Researcher: The surface this nanobody covers is mostly a sheet of beta strands, with a few loop residues alongside, on a bacterial CARDB domain-containing protein.

The target sequence is: MASGILGQSAPSASSNTTVYTVPSSILAVVNVMVINRSGSNPVNVRIALSGSSSPSTTEWIEYDVTVPPKGVVERTGMALQAGKRVVVYMSTGDTSVTVTGLEQSA

The starting nanobody, numbered sequentially along its chain, is: QVQLQESGGGLVQAGGSLRLSCAASGTIDRILMSGWYRQAPGKEREFVATILFSGRTYYADSVKGRFTISRDNAKNTVYLQMNSLKPEDTAVYYCAVLVLNDEVGTYWGQGTQVTVSS

The two are predicted to dock like this:
Amino acid sequence: MASGILGQSAPSASSNTTVYTVPSSILAVVNVMVINRSGSNPVNVRIALSGSSSPSTTEWIEYDVTVPPKGVVERTGMALQAGKRVVVYMSTGDTSVTVTGLEQSA
Amino acid sequence: QVQLQESGGGLVQAGGSLRLSCAASGTIDRILMSGWYRQAPGKEREFVATILFSGRTYYADSVKGRFTISRDNAKNTVYLQMNSLKPEDTAVYYCAVLVLNDEVGTYWGQGTQVTVSS
Repeated sequence: MASGILGQSAPSASSNTTVYTVPSSILAVVNVMVINRSGSNPVNVRIALSGSSSPSTTEWIEYDVTVPPKGVVERTGMALQAGKRVVVYMSTGDTSVTVTGLEQSA
Repeated sequence: QVQLQESGGGLVQAGGSLRLSCAASGTIDRILMSGWYRQAPGKEREFVATILFSGRTYYADSVKGRFTISRDNAKNTVYLQMNSLKPEDTAVYYCAVLVLNDEVGTYWGQGTQVTVSS
């Protein structure tokens, strides 16, 4: 059972990336942090909580929010059951995503 | 690139208090999050506390109510105030800091020993 950093990725632009999937028999409280590493270019960011790597329209909790150069967007305190995924999409390739949280037996 | 300086460990009687500090220096655009972990002899390293970019905090159940994580952004320093210490808190305590510079990376301190005597 893990706590702290649960997943990290530097996603490719313009594609869905699964950063973390809740393990079987686990309830996770997660926080998602998206960091724009670029010194000059903004990025548009989507975040979904989904049972699939291809989220449905209703599963996006951030949709094309603009993150300025060297900026950070954070969504915190989200409870996810086993099999749910944090899925992200970025308009550029200069981002890092870190999922942190607490996992507990469920 | 990034150096962490831990301090504040030592020997203390049960029921006592200690304050750990971890100062980060070097090439830092932002400190994205900071945390404390611990490892007792013969055990795996375990999560203790974290403070997120927003300032939101999370604690392991075993320390909730007794330990407080805080930070001073001007000094790039994270703290762990440990109150009501118990012998089971005996461990090497490590700070971990997620840093943005040209990259995003996690840095770990060397560890500081905390020993709580009965």

How do they meet?

Modeller: All structures and binding changes here are computed predictions, not laboratory measurements. The target offers hydrophobic side chains, including Met33, Ile35, Val72 and Leu102, among threonines, Asn31 and the charged Arg37, Lys70 and Glu74. The binder covers them with its three CDR loops and framework Phe47.

Researcher: The first step takes binder leucine 32 to methionine, in CDR1. What happens?

Modeller: Predicted binding is essentially unchanged. Leucine rests against target Met33 and Ile35. Methionine keeps both and also reaches Val72, without evident benefit, so the starting design remains the current lead.

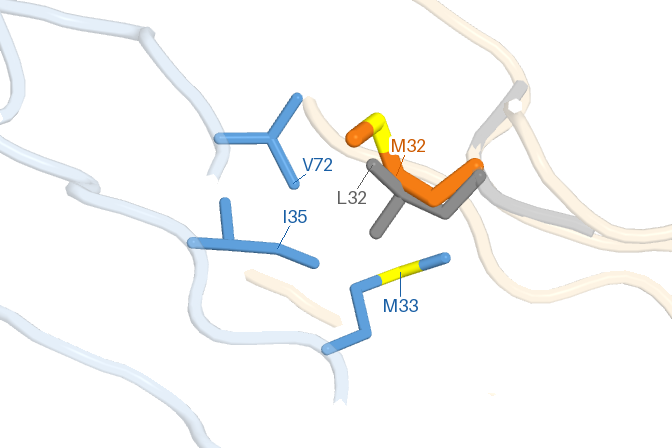
Leucine 32 to methionine, with the old side chain gray, the new one orange, and target Met33, Ile35 and Val72 blue. The close-ups each come from a single predicted structure, whose polar contacts are dashed; the text follows the consensus of the predictions, so the two can differ.

Researcher: What about leucine 98 to glycine with aspartate 102 to glutamate, in CDR3?

Modeller: Predicted affinity is far lower. Binder Leu98 lies against target Thr98, while Asp102 only grazes target Arg37 and Lys70. The variant cannot be placed reliably. Glycine may leave a gap and loosen the loop, but the two replacements are not separated.

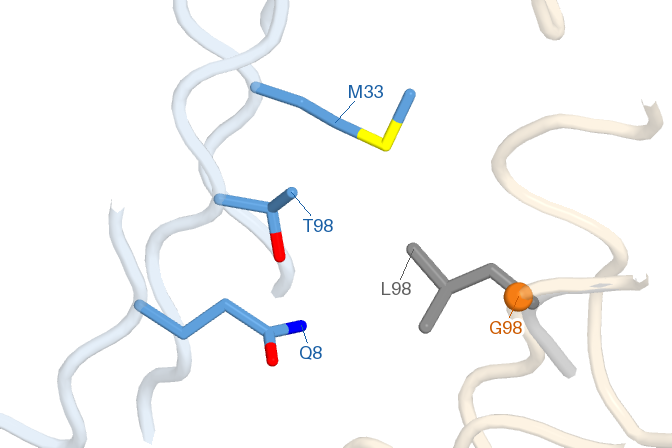
Leucine 98 to glycine, overlaid on the earlier pose beside target Gln8, Met33 and Thr98.

Researcher: And leucine 100 to phenylalanine, in the same loop?

Modeller: Predicted binding is improved, making this the current lead. Both side chains meet target Ile35, Arg37 and Lys70, but the ring may better cover the isoleucine and the long stems of the charged residues. Elsewhere, binder Met33 gains contact with target Met33 and Thr98. Binder Tyr58 and Val104 lose their packing against target Leu102 and Ile35, respectively, and binder Asn101 loses its backbone hydrogen bond to Lys70.

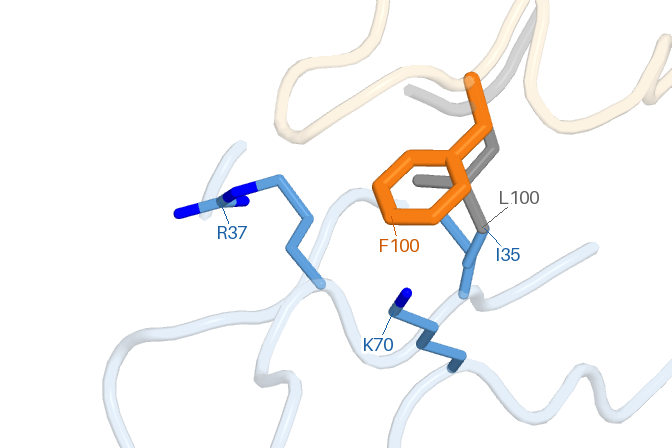
Leucine 100 to phenylalanine, with target Ile35, Arg37 and Lys70.

Researcher: In CDR2, how does phenylalanine 53 to asparagine fare?

Modeller: That variant is expected to be a much weaker binder. Phe53 covers target Val72, and its backbone hydrogen-bonds to target Glu74. No dependable pose emerges with asparagine, which is probably too small and polar to replace a ring against valine.

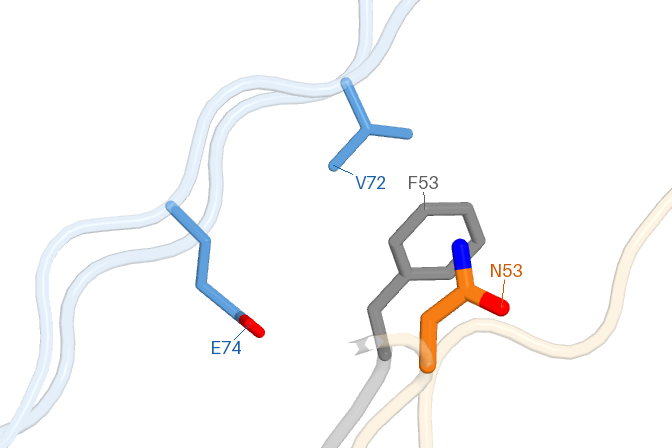
Phenylalanine 53 to asparagine, overlaid on the earlier pose beside target Val72 and Glu74.

Researcher: What comes of arginine 30 to lysine in CDR1, with glycine 105 to aspartate in CDR3?

Modeller: Predicted affinity is higher, and both join the current lead. Lys30 still lies against target Lys70 but lacks arginine's hydrogen bond to that residue's backbone. Position 105 has no consistent target contact before or after. The contacts do not explain the gain, and neither replacement can take the credit alone.

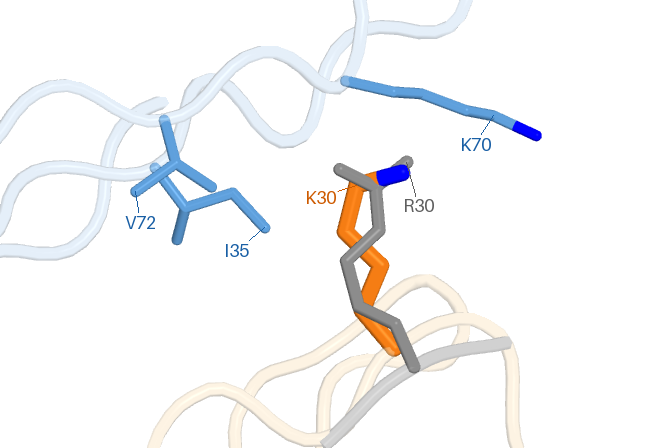
Arginine 30 to lysine, with target Ile35, Lys70 and Val72.

Researcher: What about tyrosine 58 to lysine, in CDR2?

Modeller: Predicted binding is sharply reduced. Tyrosine sits against target Asn31 and hydrogen-bonds to it and to the Gly77 backbone. Lysine only brushes those residues and Thr76, and the binder shifts. Its Lys30 gains target Ile35, but its Phe47, Arg56 and Phe100 lose packing against Gly4, Thr76 and Lys70, respectively. A positive charge may be poorly accommodated on this uncharged patch.

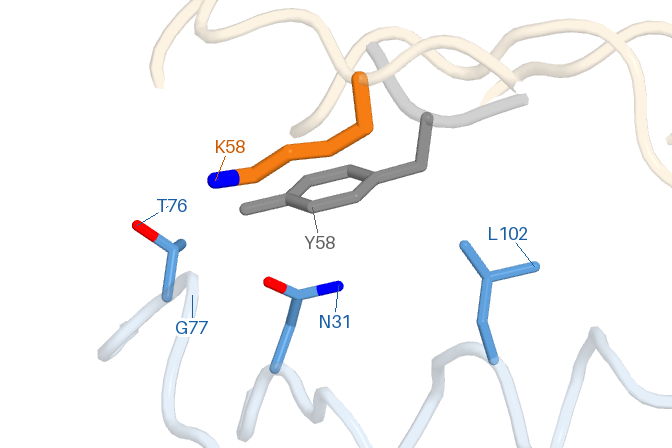
Tyrosine 58 to lysine, with target Asn31, Thr76, Gly77 and Leu102.

Researcher: And tyrosine 58 to leucine, together with phenylalanine 100 to leucine?

Modeller: Predicted affinity is about the same, so the current lead stays. Leu58 trades tyrosine's contacts for packing against target Gly101. Leu100 keeps target Ile35 and Arg37, but both it and binder Lys30 lose Lys70. Since phenylalanine was favored at 100 earlier, Leu58 may be offsetting a loss, though this step does not isolate it.

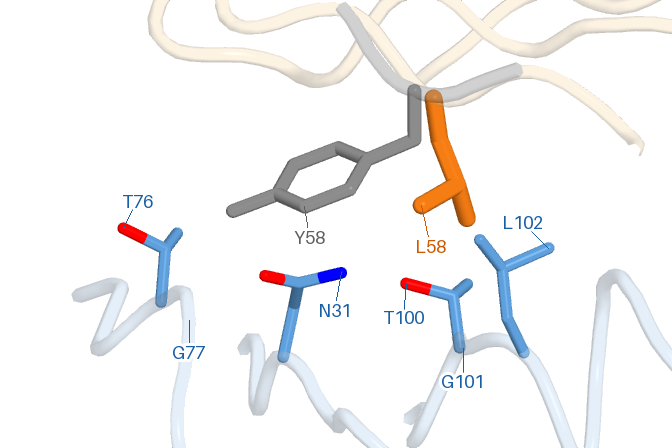
Tyrosine 58 to leucine, with target Asn31, Gly77 and Gly101 among the residues drawn.

Researcher: How about tyrosine 58 to glutamine?

Modeller: This leaves predicted binding roughly unchanged and is not carried forward. Glutamine retains only the hydrogen bond to target Asn31, which suggests that tyrosine's bond to Gly77 is dispensable.

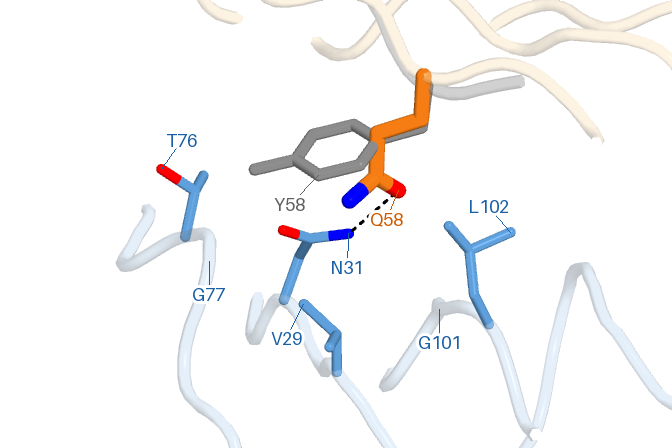
Tyrosine 58 to glutamine, near target Val29, Asn31, Thr76 and Gly77.

Researcher: Back in CDR3, what does valine 104 to isoleucine do?

Modeller: The variant is predicted to bind far more weakly. In the current lead, Val104 touches target Ser96, whereas with isoleucine the binder's placement is uncertain. The extra carbon may crowd a tight spot.

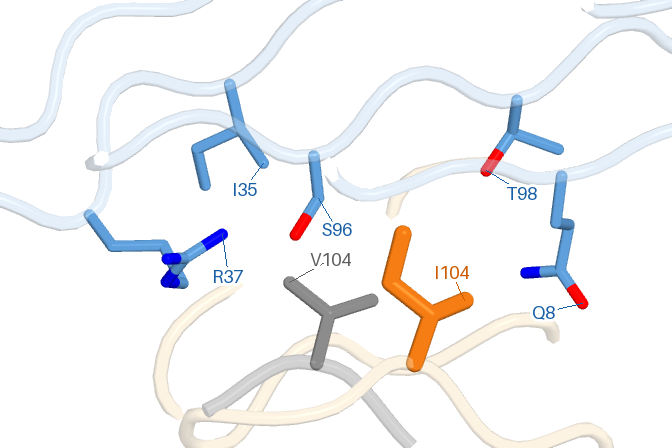
Valine 104 to isoleucine, with target Gln8, Ile35, Arg37, Ser96 and Thr98.

Researcher: And tyrosine 58 to arginine?

Modeller: It is computed to be strongly unfavorable. Arginine lies against target Val29, giving up the hydrogen bonds to Asn31 and Gly77. As with lysine, binder Lys30 gains target Ile35 and binder Phe47 loses target Gly4. That strengthens the inference that long, positive side chains do not suit this position.

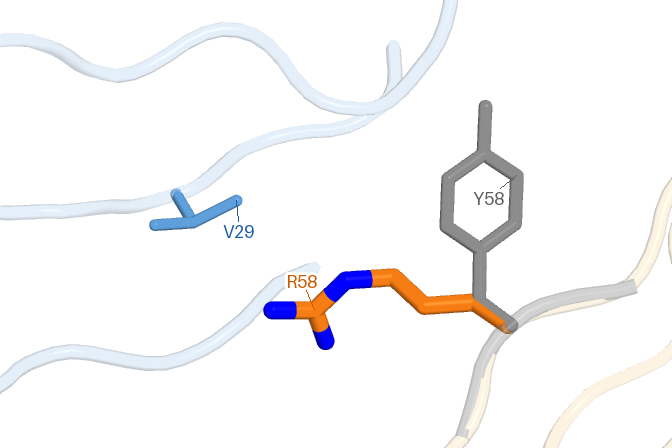
Tyrosine 58 to arginine beside target Val29, with the old binder overlaid on the new pose.

Researcher: What happens with valine 104 to serine?

Modeller: Predicted affinity is much lower. No trustworthy pose shows what becomes of the contact with target Ser96. With both a larger residue and a smaller, polar one disfavored, valine's compact hydrophobic shape seems to matter, either to the interface or to the loop itself.

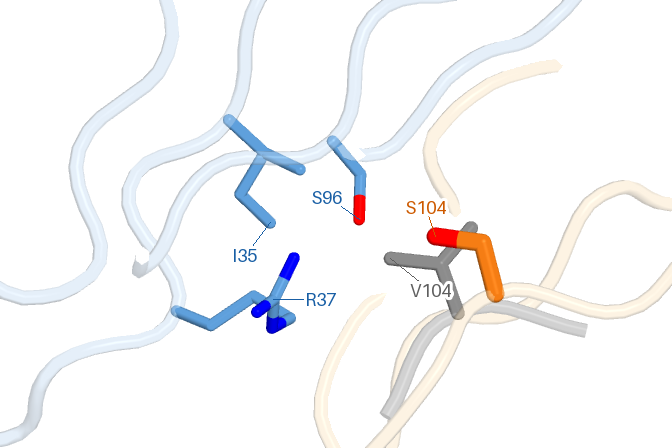
Valine 104 to serine, with target Ile35, Arg37 and Ser96.

Researcher: This step pairs binder methionine 33 to leucine, in CDR1, with leucine 98 to alanine. What is the result?

Modeller: Predicted binding is greatly reduced. Both original residues contact target Thr98, and the methionine also reaches Thr100. The variant has no reliable placement. Shorter side chains may leave those threonines uncovered, but either replacement could be responsible.

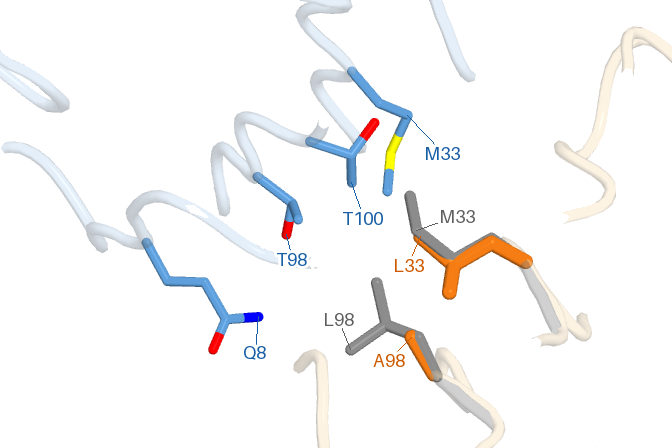
Methionine 33 to leucine and leucine 98 to alanine, overlaid on the earlier pose beside target Gln8, Met33, Thr98 and Thr100.

Researcher: What about leucine 32 to tyrosine?

Modeller: A far weaker binder is expected. Leucine's fit against target Met33 and Ile35 gives way to an uncertain pose. Since flexible methionine is tolerated here, tyrosine's rigid bulk or its hydroxyl is the likely difficulty.

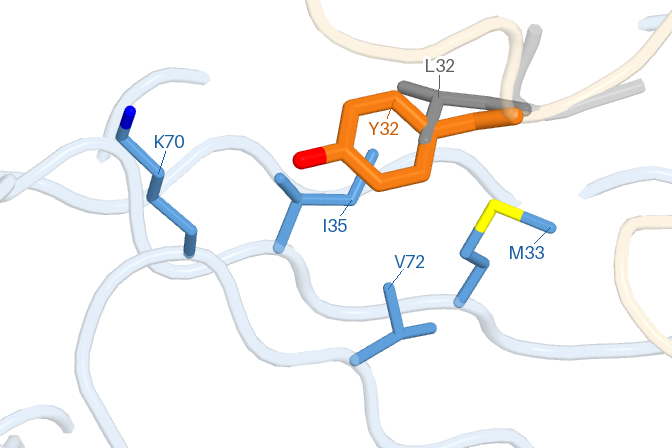
Leucine 32 to tyrosine, with target Met33, Ile35, Lys70 and Val72.

Researcher: And tyrosine 58 to phenylalanine?

Modeller: This design is predicted to bind more tightly and becomes the current lead. Without the hydroxyl, the ring gives up target Asn31 and Gly77 and settles against Thr100, Gly101 and Leu102. Nonpolar packing there appears to be worth more than the hydrogen bonds, consistent with leucine reaching Gly101 earlier.

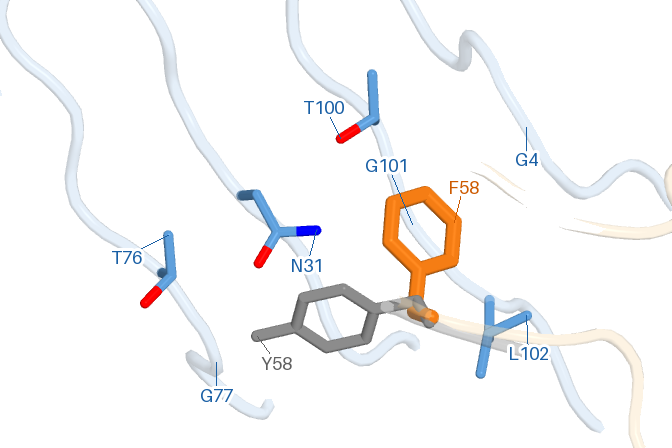
Tyrosine 58 to phenylalanine, near target Asn31, Gly77, Thr100, Gly101 and Leu102.

Researcher: How does leucine 52 to alanine fare, also in CDR2?

Modeller: It is computed to be highly unfavorable. Leu52 rests against target Asn31, and the alanine variant cannot be positioned with confidence. A methyl group is probably too short to fill that space.

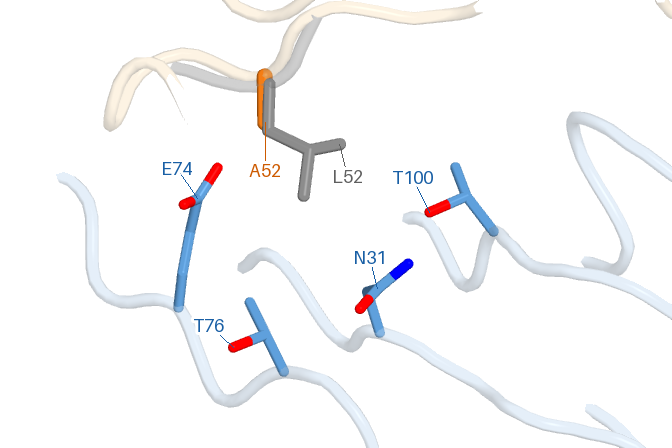
Leucine 52 to alanine, overlaid on the earlier pose beside target Asn31, Glu74, Thr76 and Thr100.

Researcher: And phenylalanine 100 to threonine?

Modeller: Predicted affinity is far lower. The ring spans target Ile35, Arg37 and Lys70, while threonine yields no convincing pose. The order of phenylalanine, then leucine, then threonine suggests that this site rewards a broad nonpolar surface.

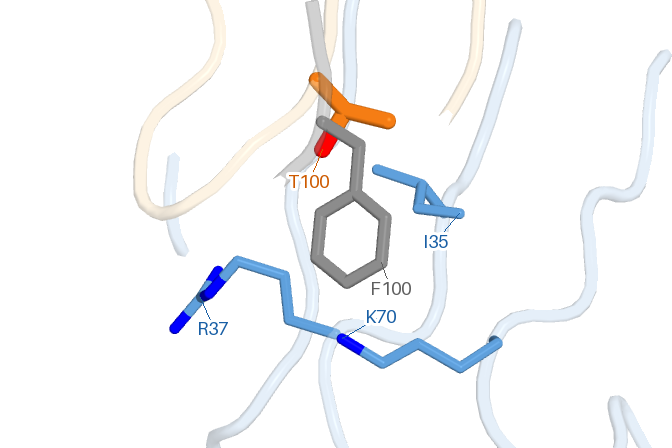
Phenylalanine 100 to threonine, with target Ile35, Arg37 and Lys70.

Researcher: Which design comes out best overall?

Modeller: The one carrying arginine 30 to lysine, tyrosine 58 to phenylalanine, leucine 100 to phenylalanine and glycine 105 to aspartate. Its predicted binding is greatly improved over the start, and its interface is modelled with confidence.

Its sequence is: QVQLQESGGGLVQAGGSLRLSCAASGTIDKILMSGWYRQAPGKEREFVATILFSGRTFYADSVKGRFTISRDNAKNTVYLQMNSLKPEDTAVYYCAVLVFNDEVDTYWGQGTQVTVSS

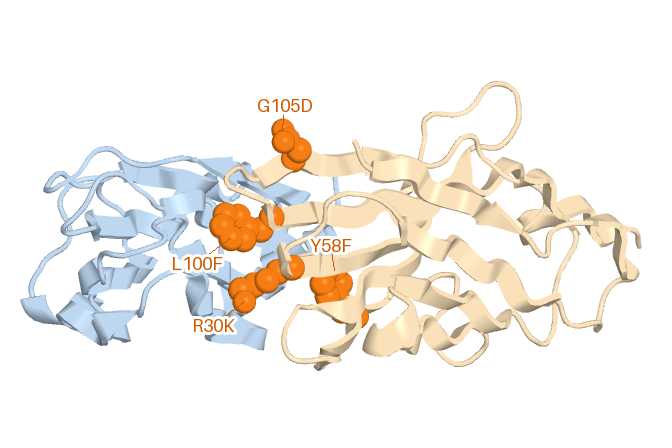
The whole final complex, with the target pale blue, the binder pale orange and side chains that differ from the start as orange spheres.

Researcher: So what does this target want from a binder?

Modeller: The predictions favor well-fitted hydrophobic side chains across the sheet. That means phenylalanine at binder position 53 against target Val72, at 58 against Thr100, Gly101 and Leu102, and at 100 against Ile35, Arg37 and Lys70. They favor leucine or methionine at binder position 32, leucine at 52 and valine at 104. Binder Met33 and Leu98 seem worth keeping, though that evidence comes from paired replacements.

The salt bridge from binder Asp29 to target Lys70, the hydrogen bonds from binder Ser54 to target Glu74, and binder Phe47's packing against target Leu102 appear in both the starting and final models, but no step replaces those residues. The predictions argue against positive charge at binder position 58, tyrosine at 32, isoleucine or serine at 104, and small side chains at 52, 53 or 100.